# Mutating a nanobody against a Neisseria transferrin binding protein-like solute binding protein

The nanobody covers a face of beta strands and adjoining loops on its target, a transferrin binding protein-like solute binding protein from Neisseria. This surface mixes glycines and serines with aliphatic, aromatic and charged side chains.

Target sequence, possibly a single domain: MTGEQKSYDFVLGDITPTSGSHAVPTSGTATYSGLSLISNIGGGAWSQGTSRFDVDFGRKTINGIVSTSPYTLNLSGNIDGASFNGDKDGISMKGNFYGPNAAELGGVFKGSAIEGDITNFTGSFGAKKQ

Starting nanobody: QVQLVESGGGLVQAGGSLRLSCAASGFTFSLSSFHWYRQAPGKEREWVAAILPAFDDTHYADSVKGRFTISRDNAKNTVYLQMNSLKPEDTAVYYCNVHPITRSGRVEDYWGQGTQVTVSS

Structure prediction before any mutation:
Amino acid sequence: MTGEQKSYDFVLGDITPTSGSHAVPTSGTATYSGLSLISNIGGGAWSQGTSRFDVDFGRKTINGIVSTSPYTLNLSGNIDGASFNGDKDGISMKGNFYGPNAAELGGVFKGSAIEGDITNFTGSFGAKKQ
Amino acid sequence: QVQLVESGGGLVQAGGSLRLSCAASGFTFSLSSFHWYRQAPGKEREWVAAILPAFDDTHYADSVKGRFTISRDNAKNTVYLQMNSLKPEDTAVYYCNVHPITRSGRVEDYWGQGTQVTVSS
């Protein structure tokens, strides 16, 4: 199999600064919408889906939903500067805000379910402030 | 643009070692997951190993666990597969595969062109 090239506007910009006029907000909330990708570790097919995140800059929380058939995965974490991370229900995530005033966010996750259907998943997401 | 270039394959005697490299460019290395796959003639492609750089996490197929080690060098944007105690059944074309992080309306996975590993008995 040869490598396939497609033109993406994917390369996330600079990480959002933590001080100055374009820094990560310190109050208020925002909703972000975008895409996701998930695959099984161990050779499963990848699936493309959507992502949505609710961010509370005052409380420094981020909660998201990644929706890919047949999965809906909940992501949760806390903001630290321009980064965020969390662990909830066996799913870990890490990411950053990008662009001025946290215009975008992006990151990765992995699933390590204790029971049943989801074990050893990994994925990524990218989303733009609405 | 995303590029993946594998190298390091060759002919080796059973019990020997090889180190494969996958040089990556055109995407954010630390936020992507990387996989090695292999395909022997007449067989289906088989997953071998994965590294998730953001989590410093590695996974292996049972058939290679304890013999193969996946690793990375962030400064060189390169993923490695160290293959020790090689067996004739490890003979295959080895492919690097990546799922880069996305932020716009298009997503895909990428594959390198592969590097041949031949293990003689």
């Amino acid at each position: 199999m040869t490598g396939e090239q497609k033109s993406y506007d994917f390369v996330l910009g600079d990480i959002t600064p933590t001080s100055g006029s374009h820094a990560v907000p310190t109050s208020g909330t925002a909703t972000y919408s975008g895409l996701s990708l998930i695959s099984n570790i161990g050779g499963g097919a990848w699936s493309q889906g959507t992502s949505r995140f609710d961010v509370d800059f005052g409380r420094k929380t981020i909660n998201g939903i990644v929706s890919t058939s047949p999965y809906t995965l909940n992501l949760s974490g806390n903001i630290d500067g321009a980064s965020f991370n969390g662990d909830k229900d066996g799913i870990s995530m890490k990411g950053n805000f990008y662009g001025p005033n946290a215009a975008e966010l992006g990151g990765v996750f992995k699933g390590s379910a204790i029971e049943g259907d989801i074990t050893n998943f990994t994925g990524s997401f990218g989303a733009k402030k609405q | 643009q995303v590029q993946l270039v594998e190298s390091g394959g060759g002919l080796v005697q059973a019990g020997g070692s090889l180190r494969l490299s996958c040089a990556a460019s055109g995407f954010t290395f630390s936020l992507s997951s990387f996989h090695w796959y292999r395909q022997a003639p007449g067989k289906e492609r088989e997953w071998v190993a994965a590294i998730l750089p953001a989590f410093d996490d590695t996974h292996y197929a049972d058939s290679v666990k304890g013999r193969f080690t996946i690793s990375r060098d962030n400064a060189k944007n390169t993923v490695y597969l160290q293959m020790n105690s090689l067996k004739p059944e490890d003979t295959a074309v080895y492919y690097c595969n990546v799922h880069p992080i996305t932020r716009s309306g298009r997503v895909e996975d990428y594959w390198g062109q592969g590097t041949q590993v031949t293990v003689s008995s």

All structures and binding effects here are computed predictions, not experimental measurements. Residues are numbered sequentially along each chain, without an antibody scheme. Each mutant is made from and compared with the baseline, the best nanobody so far.

## Arg103Ile + Val107Asn

This CDR3 pair is predicted to weaken binding and is not kept. Binder Arg103 forms a salt bridge with target Glu104, whereas isoleucine lies against target Asp9 with no charge to offer. Binder Asn107 gains a hydrogen bond to target Gln48 but loses valine's packing against target Leu37, and the nanobody shifts. The new bond probably cannot repay the lost ionic and hydrophobic contacts.

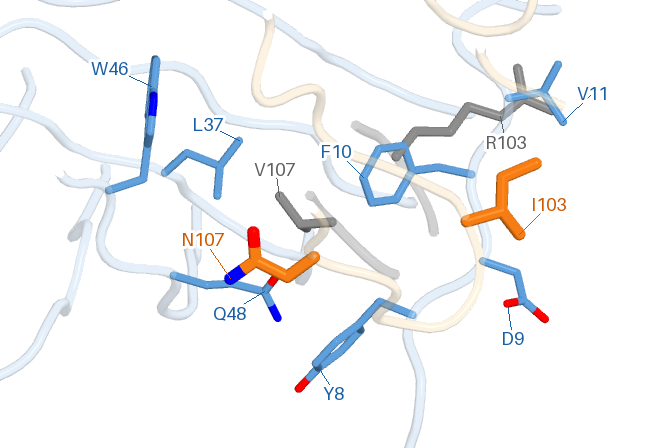
Arg103Ile and Val107Asn, with old side chains gray, new ones orange, and target residues including Asp9, Leu37 and Gln48 blue. Each close-up shows one of several predicted models, with close polar atoms joined by dashes; only those that persist from model to model count as bonds in the text.

## His59Glu + Val107Phe

The mutant is far inferior by the score. In the baseline, binder His59 rests on target Ile41, and binder Val107 on target Leu37 and Gln48. The mutant cannot be placed reliably, so its contacts are unknown. A charge beside isoleucine or an oversized ring in valine's place could be responsible.

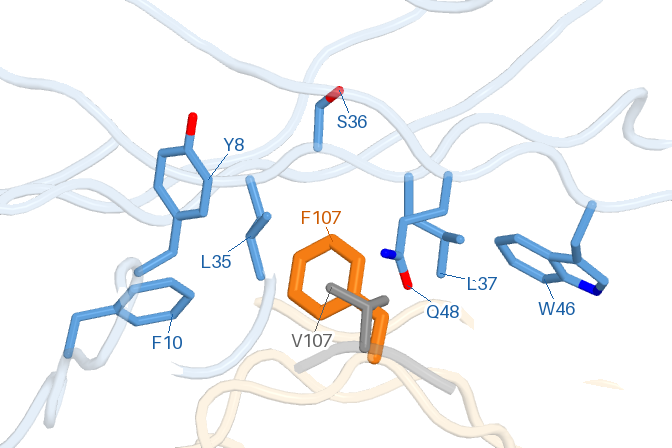
Val107Phe, with target Leu37, Trp46 and Gln48.

## Ile101Val + Ser104Pro + Val107Pro

These mutations are expected to reduce affinity sharply, and they yield no dependable binding geometry. Before mutation, binder Ile101 only grazes target Phe10 and Ser124, and binder Ser104 grazes target Leu35, while Val107 makes firmer contact. Proline restricts the backbone and removes its amide hydrogen, so adding two may distort CDR3.

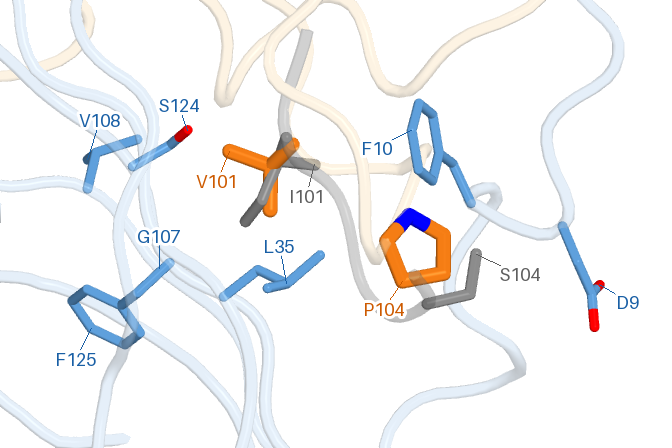
Ile101Val and Ser104Pro laid onto the baseline pose, with target Phe10, Leu35 and Ser124.

## Ile101Leu + Gly105Asp

Binding is predicted to weaken. Binder Leu101 packs more widely than isoleucine, reaching target Phe10, Leu35, Ser36, Leu37, Ser124 and Phe125, while binder Asp105 loses glycine's light touch on target Leu35.

The nanobody moves, gaining a backbone hydrogen bond between its Leu31 and target Ser124, but its Trp47 leaves target Ile41 and its Leu52 leaves target Lys110. These distant losses may outweigh the local gain.

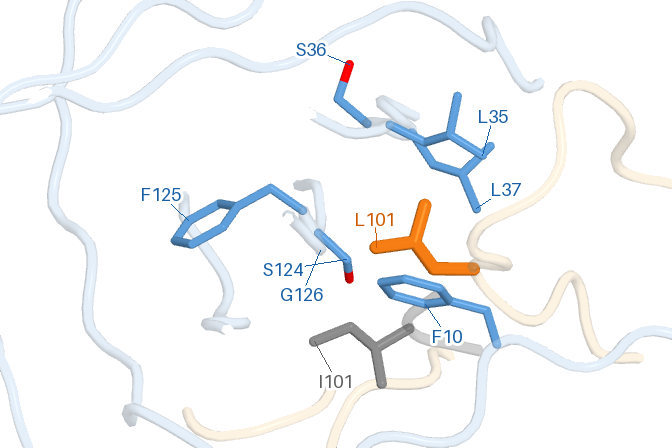
Ile101Leu, with target Phe10, Leu35, Leu37 and Phe125.

## Leu52Glu + Ile101Val

A large reduction in affinity is expected, and no reliable complex emerges. Binder Leu52, in CDR2, normally lies against target Lys110 and Thr122. Glutamate might seem a natural partner for lysine, but leucine probably uses lysine's hydrocarbon stem, and binder Asp57 already pairs with the charge. Valine also shortens the lightly engaged binder Ile101, so the two effects cannot be separated.

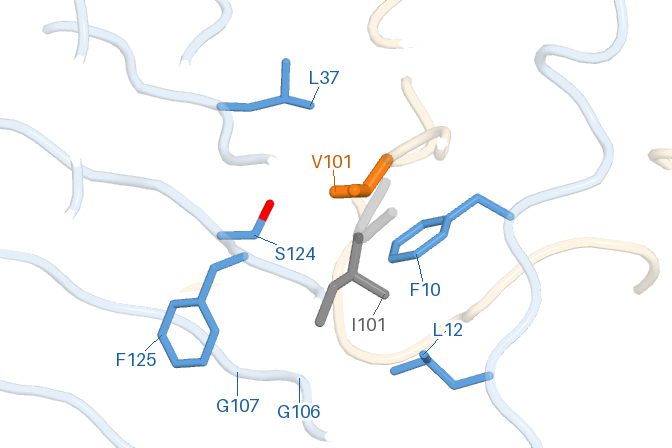
Ile101Val, with target Phe10, Ser124 and Phe125.

## Pro100Val + Asp109Asn

This pair is predicted to weaken binding greatly. In the baseline, binder Pro100 skims target Leu37 and Ser124, and binder Asp109 leans on target Trp46. The mutant's placement is uncertain, and these modest contacts do not explain so large an effect. A change in CDR3 shape is one possibility.

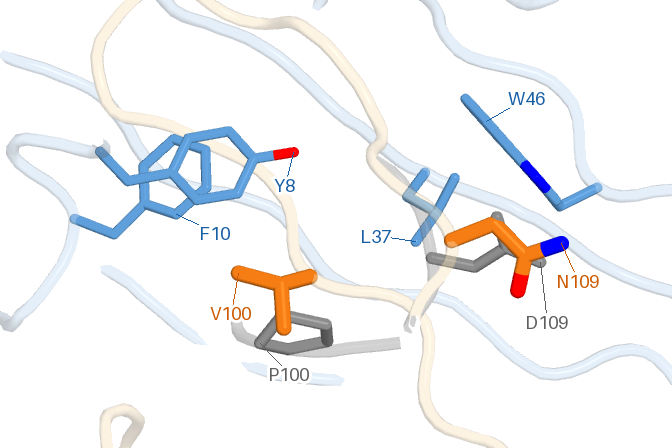
Pro100Val and Asp109Asn laid onto the baseline pose, with target Leu37 and Trp46.

## Phe55Asp + Asp57Glu + Tyr110Pro

By the score, this mutant is far inferior, and the starting nanobody remains the baseline. Binder Phe55 spans target Ser92 to Lys94 and Val108 to Lys110, a patch that a small, charged aspartate is unlikely to cover. Glutamate lengthens the side chain that forms a salt bridge with target Lys110. Proline replaces a tyrosine that contacts target Tyr8 and hydrogen-bonds to the backbone of target Lys6. With no trustworthy model of the new complex, any of these could matter.

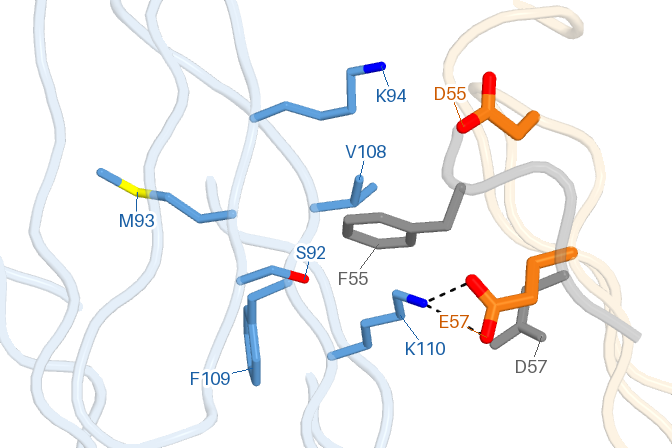
Phe55Asp and Asp57Glu, with target Lys94, Val108 and Lys110.

## Ser33Asn + Ile101Val + Tyr110Ile

Together these are predicted to strengthen binding, and the mutant becomes the baseline. In CDR1, Ser33 hardly reaches target Thr122, whereas the longer asparagine hydrogen-bonds to it. The nanobody shifts, and its Val101 settles against target Ser124 and Phe125. Binder Ile110 gives up tyrosine's contacts, so those appear dispensable here.

No single mutation can take the credit. Still, Ile101Val also occurs in two rejected mutants, which suggests that its companions there cause the trouble.

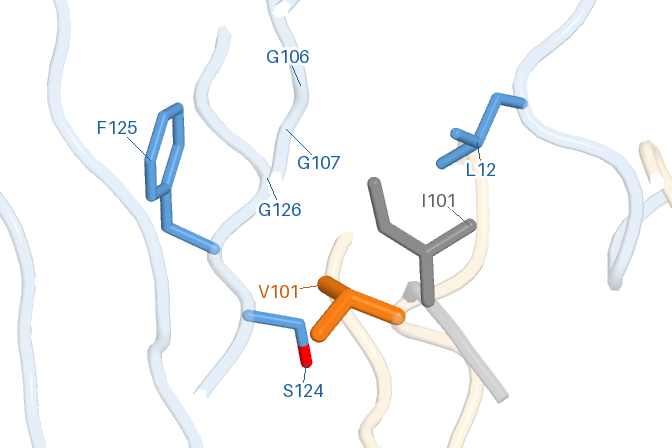
Ile101Val, with target Gly107, Ser124 and Phe125.

## Pro100Ser

This single mutation is expected to enhance affinity and is carried forward. Binder Pro100 has no lasting target contact in the current baseline, while serine hydrogen-bonds to target Ser124. Next door, binder Val101 gains a backbone hydrogen bond to the same residue and packs against target Leu35 and Ser36.

Binder Val107 loses contact with target Leu35, and binder Asp109 with target Trp46. Even so, removing proline's constraint seems to let the loop fit the strands better.

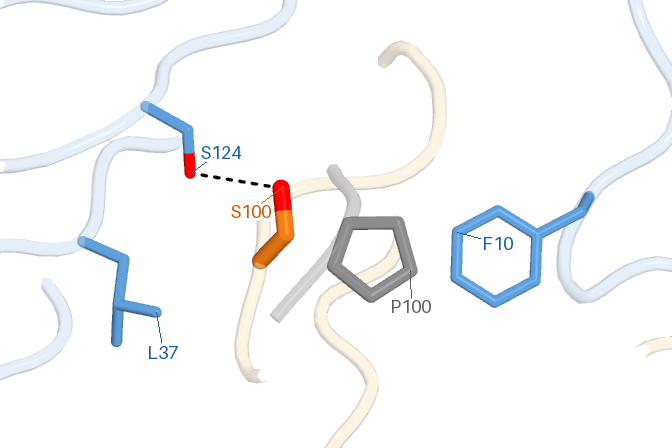
Pro100Ser, with target Phe10, Leu37 and Ser124.

## Thr28Val + Arg103His

The pair is superior by the score and joins the baseline. By now, binder Arg103 only brushes target Tyr8 and Gly126. Histidine instead sets its ring against target Tyr98 and hydrogen-bonds to target Glu104, a plausible match for a site that is both aromatic and acidic. In CDR1, position 28 trades a faint contact with target Leu12 for one with target Tyr98.

The predicted gain comes despite binder Val2 leaving target Phe10, binder Leu31 leaving target Val108, and binder Ser100 losing its hydrogen bond.

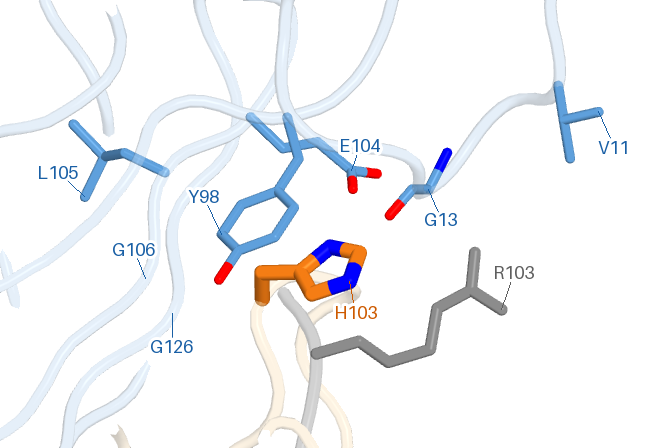
Arg103His, with target Gly13, Tyr98 and Glu104.

## Ser100Tyr

Tyrosine here is predicted to weaken binding, so serine stays. Both side chains make only marginal contact with target Leu37 and Ser124. Over in CDR2, however, binder Phe55 loses its packing against target Lys94, and binder Asp57 against target Lys110. The bulky ring may unsettle the wider interface while adding nothing locally.

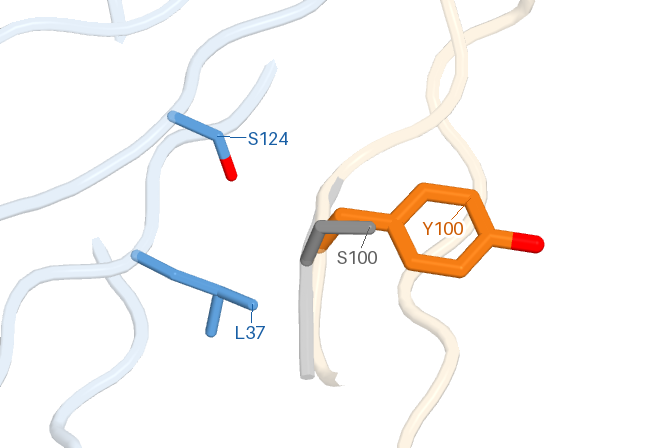
Ser100Tyr, with target Leu37 and Ser124.

## Leu31Ile + Ser100Pro

Affinity is expected to fall steeply. Binder Leu31 sits against target Lys94 and Gly95, whereas beta-branched isoleucine only skims nearby target residues such as Asn96 and Val108. Binder Pro100 makes no persistent contact.

The nanobody shifts and gains some CDR3 contacts, but its His99 loses a hydrogen bond to target Trp46, its Val101 leaves target Leu35, and its Asp57 stops packing against target Lys110. Restoring proline probably undoes the earlier benefit, and isoleucine may add to the cost.

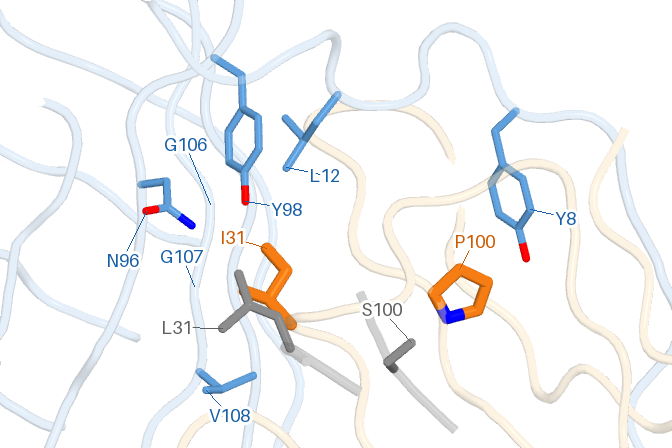
Leu31Ile and Ser100Pro, with target Asn96, Tyr98 and Val108.

## Leu31Phe + His103Pro

This mutant is inferior by the score. Binder Phe31 retains leucine's contacts and extends to target Asn96 and Val108. Binder Pro103 still meets target Tyr98 but cannot supply histidine's hydrogen bond to target Glu104, and packing between binder Asp57 and target Lys110 is again lost. The added hydrophobic surface apparently does not compensate.

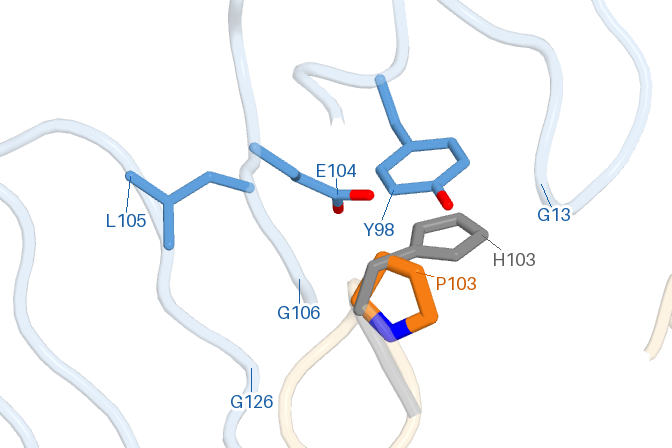
His103Pro, with target Tyr98 and Glu104.

## Ser100Gly + His103Arg + Gly105Leu

The combination is expected to reduce affinity, leaving the baseline unchanged. Locally it looks attractive: binder Arg103 keeps contact with target Tyr98 and forms a salt bridge with target Glu104, while binder Leu105 reaches target Gly34, Gly126 and Lys128. Binder Gly100 remains as lightly engaged as serine.

Yet binder Phe55, Asp57 and Val101 lose packing against target Lys94, Lys110 and Ser124, respectively. Larger side chains on a more flexible loop may make their contacts at the expense of established ones.

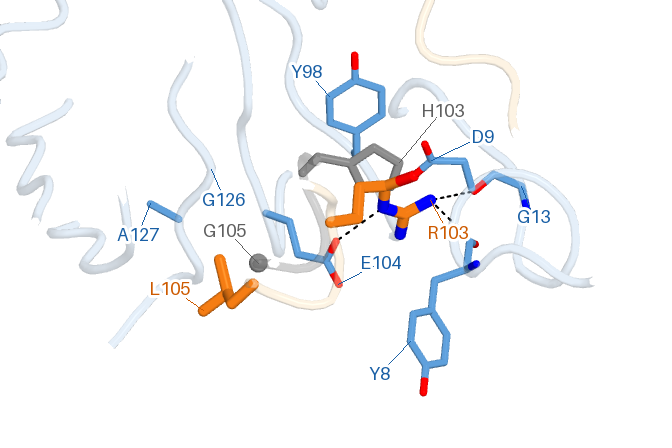
His103Arg and Gly105Leu, with target Tyr98, Glu104 and Gly126.

## Pro53Val + Ile110Val

These mutations are predicted to strengthen binding, and both are kept. Neither binder position has a stable target contact before or after, so contacts do not explain the gain. Position 53 lies between binder Leu52 and Ala54, and replacing its proline could help CDR2 settle, but that is conjecture.

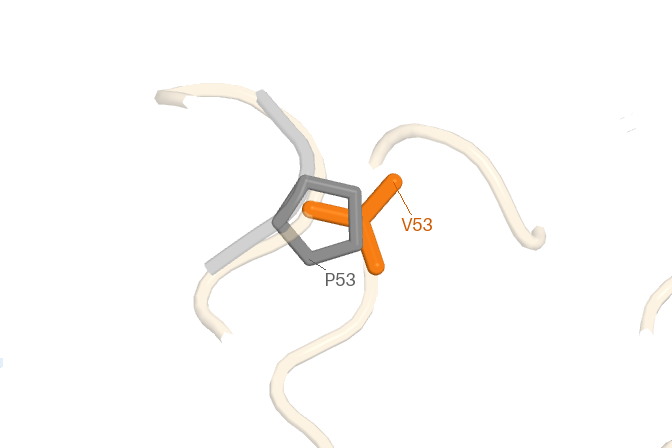
Pro53Val, with no target residue close enough to be drawn.

## Phe55Val + Val101Lys

This pair is expected to reduce affinity severely and is discarded. No credible placement is found for the mutant. Valine probably covers much less of the target patch around Lys94 and Val108 than phenylalanine does. Lysine introduces a long, charged side chain where binder Val101 nestles among target Leu35, Leu37 and Phe125. Either change could disrupt the interface.

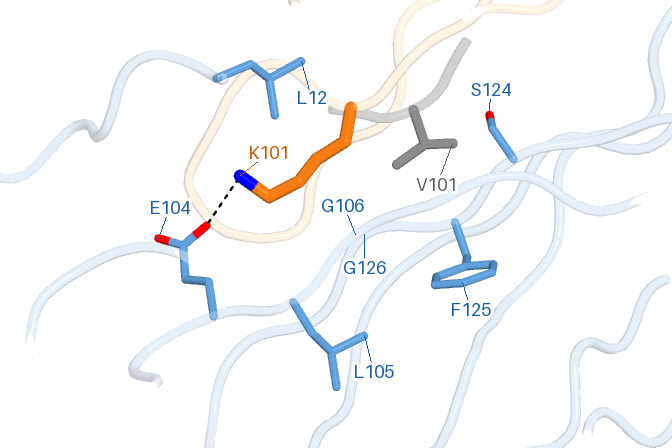
Val101Lys, with target Leu12, Glu104, Ser124 and Phe125.

## The resulting nanobody and what the target favors

The best design carries Thr28Val + Ser33Asn + Pro53Val + Pro100Ser + Ile101Val + Arg103His + Tyr110Val. It is far superior to the start by the score, and its interface is predicted with confidence.

Final sequence: QVQLVESGGGLVQAGGSLRLSCAASGFVFSLSNFHWYRQAPGKEREWVAAILVAFDDTHYADSVKGRFTISRDNAKNTVYLQMNSLKPEDTAVYYCNVHSVTHSGRVEDVWGQGTQVTVSS

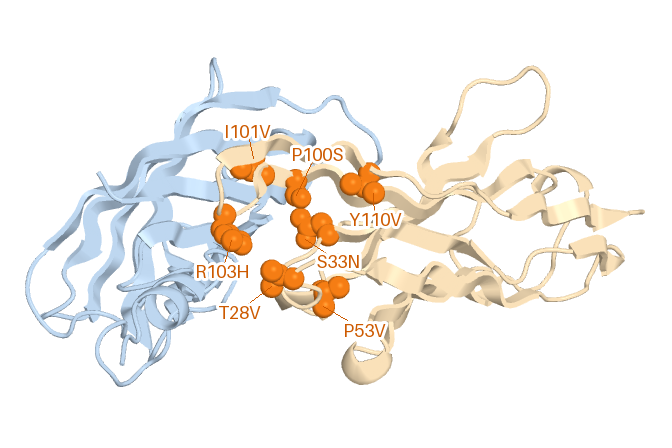
The whole final complex, with the target pale blue, the binder pale orange, and side chains that differ from the start as orange spheres.

In CDR2, the predictions favor aromatic Phe55 across the target's strands, with hydrophobic Leu52 and acidic Asp57 sharing target Lys110. Binder Ala54 adds a backbone hydrogen bond to target Lys94, while binder His59 and framework Trp47 cover the target loop from Ile41 to Gly43. In CDR1, the favored design places aliphatic Val28 on target Tyr98, Leu31 on target Lys94 and Gly95, and hydrogen-bonding Asn33 at target Thr122.

In CDR3, the predictions prefer serine to proline or tyrosine at position 100, followed by a compact hydrophobic residue at 101 that forms a backbone hydrogen bond with target Ser124. Binder His103 offers both a ring for target Tyr98 and a hydrogen bond for target Glu104. Binder His99 engages target Trp46 and, with binder Val107, covers target Leu37.

The changes to avoid, though inferred mostly from combined mutations, are charges at binder positions 52, 55, 59 and 101, extra prolines in CDR3, and large rings at 100 or 107. Above all, the predictions favor new contacts that leave CDR2 seated on target Lys94 and Lys110.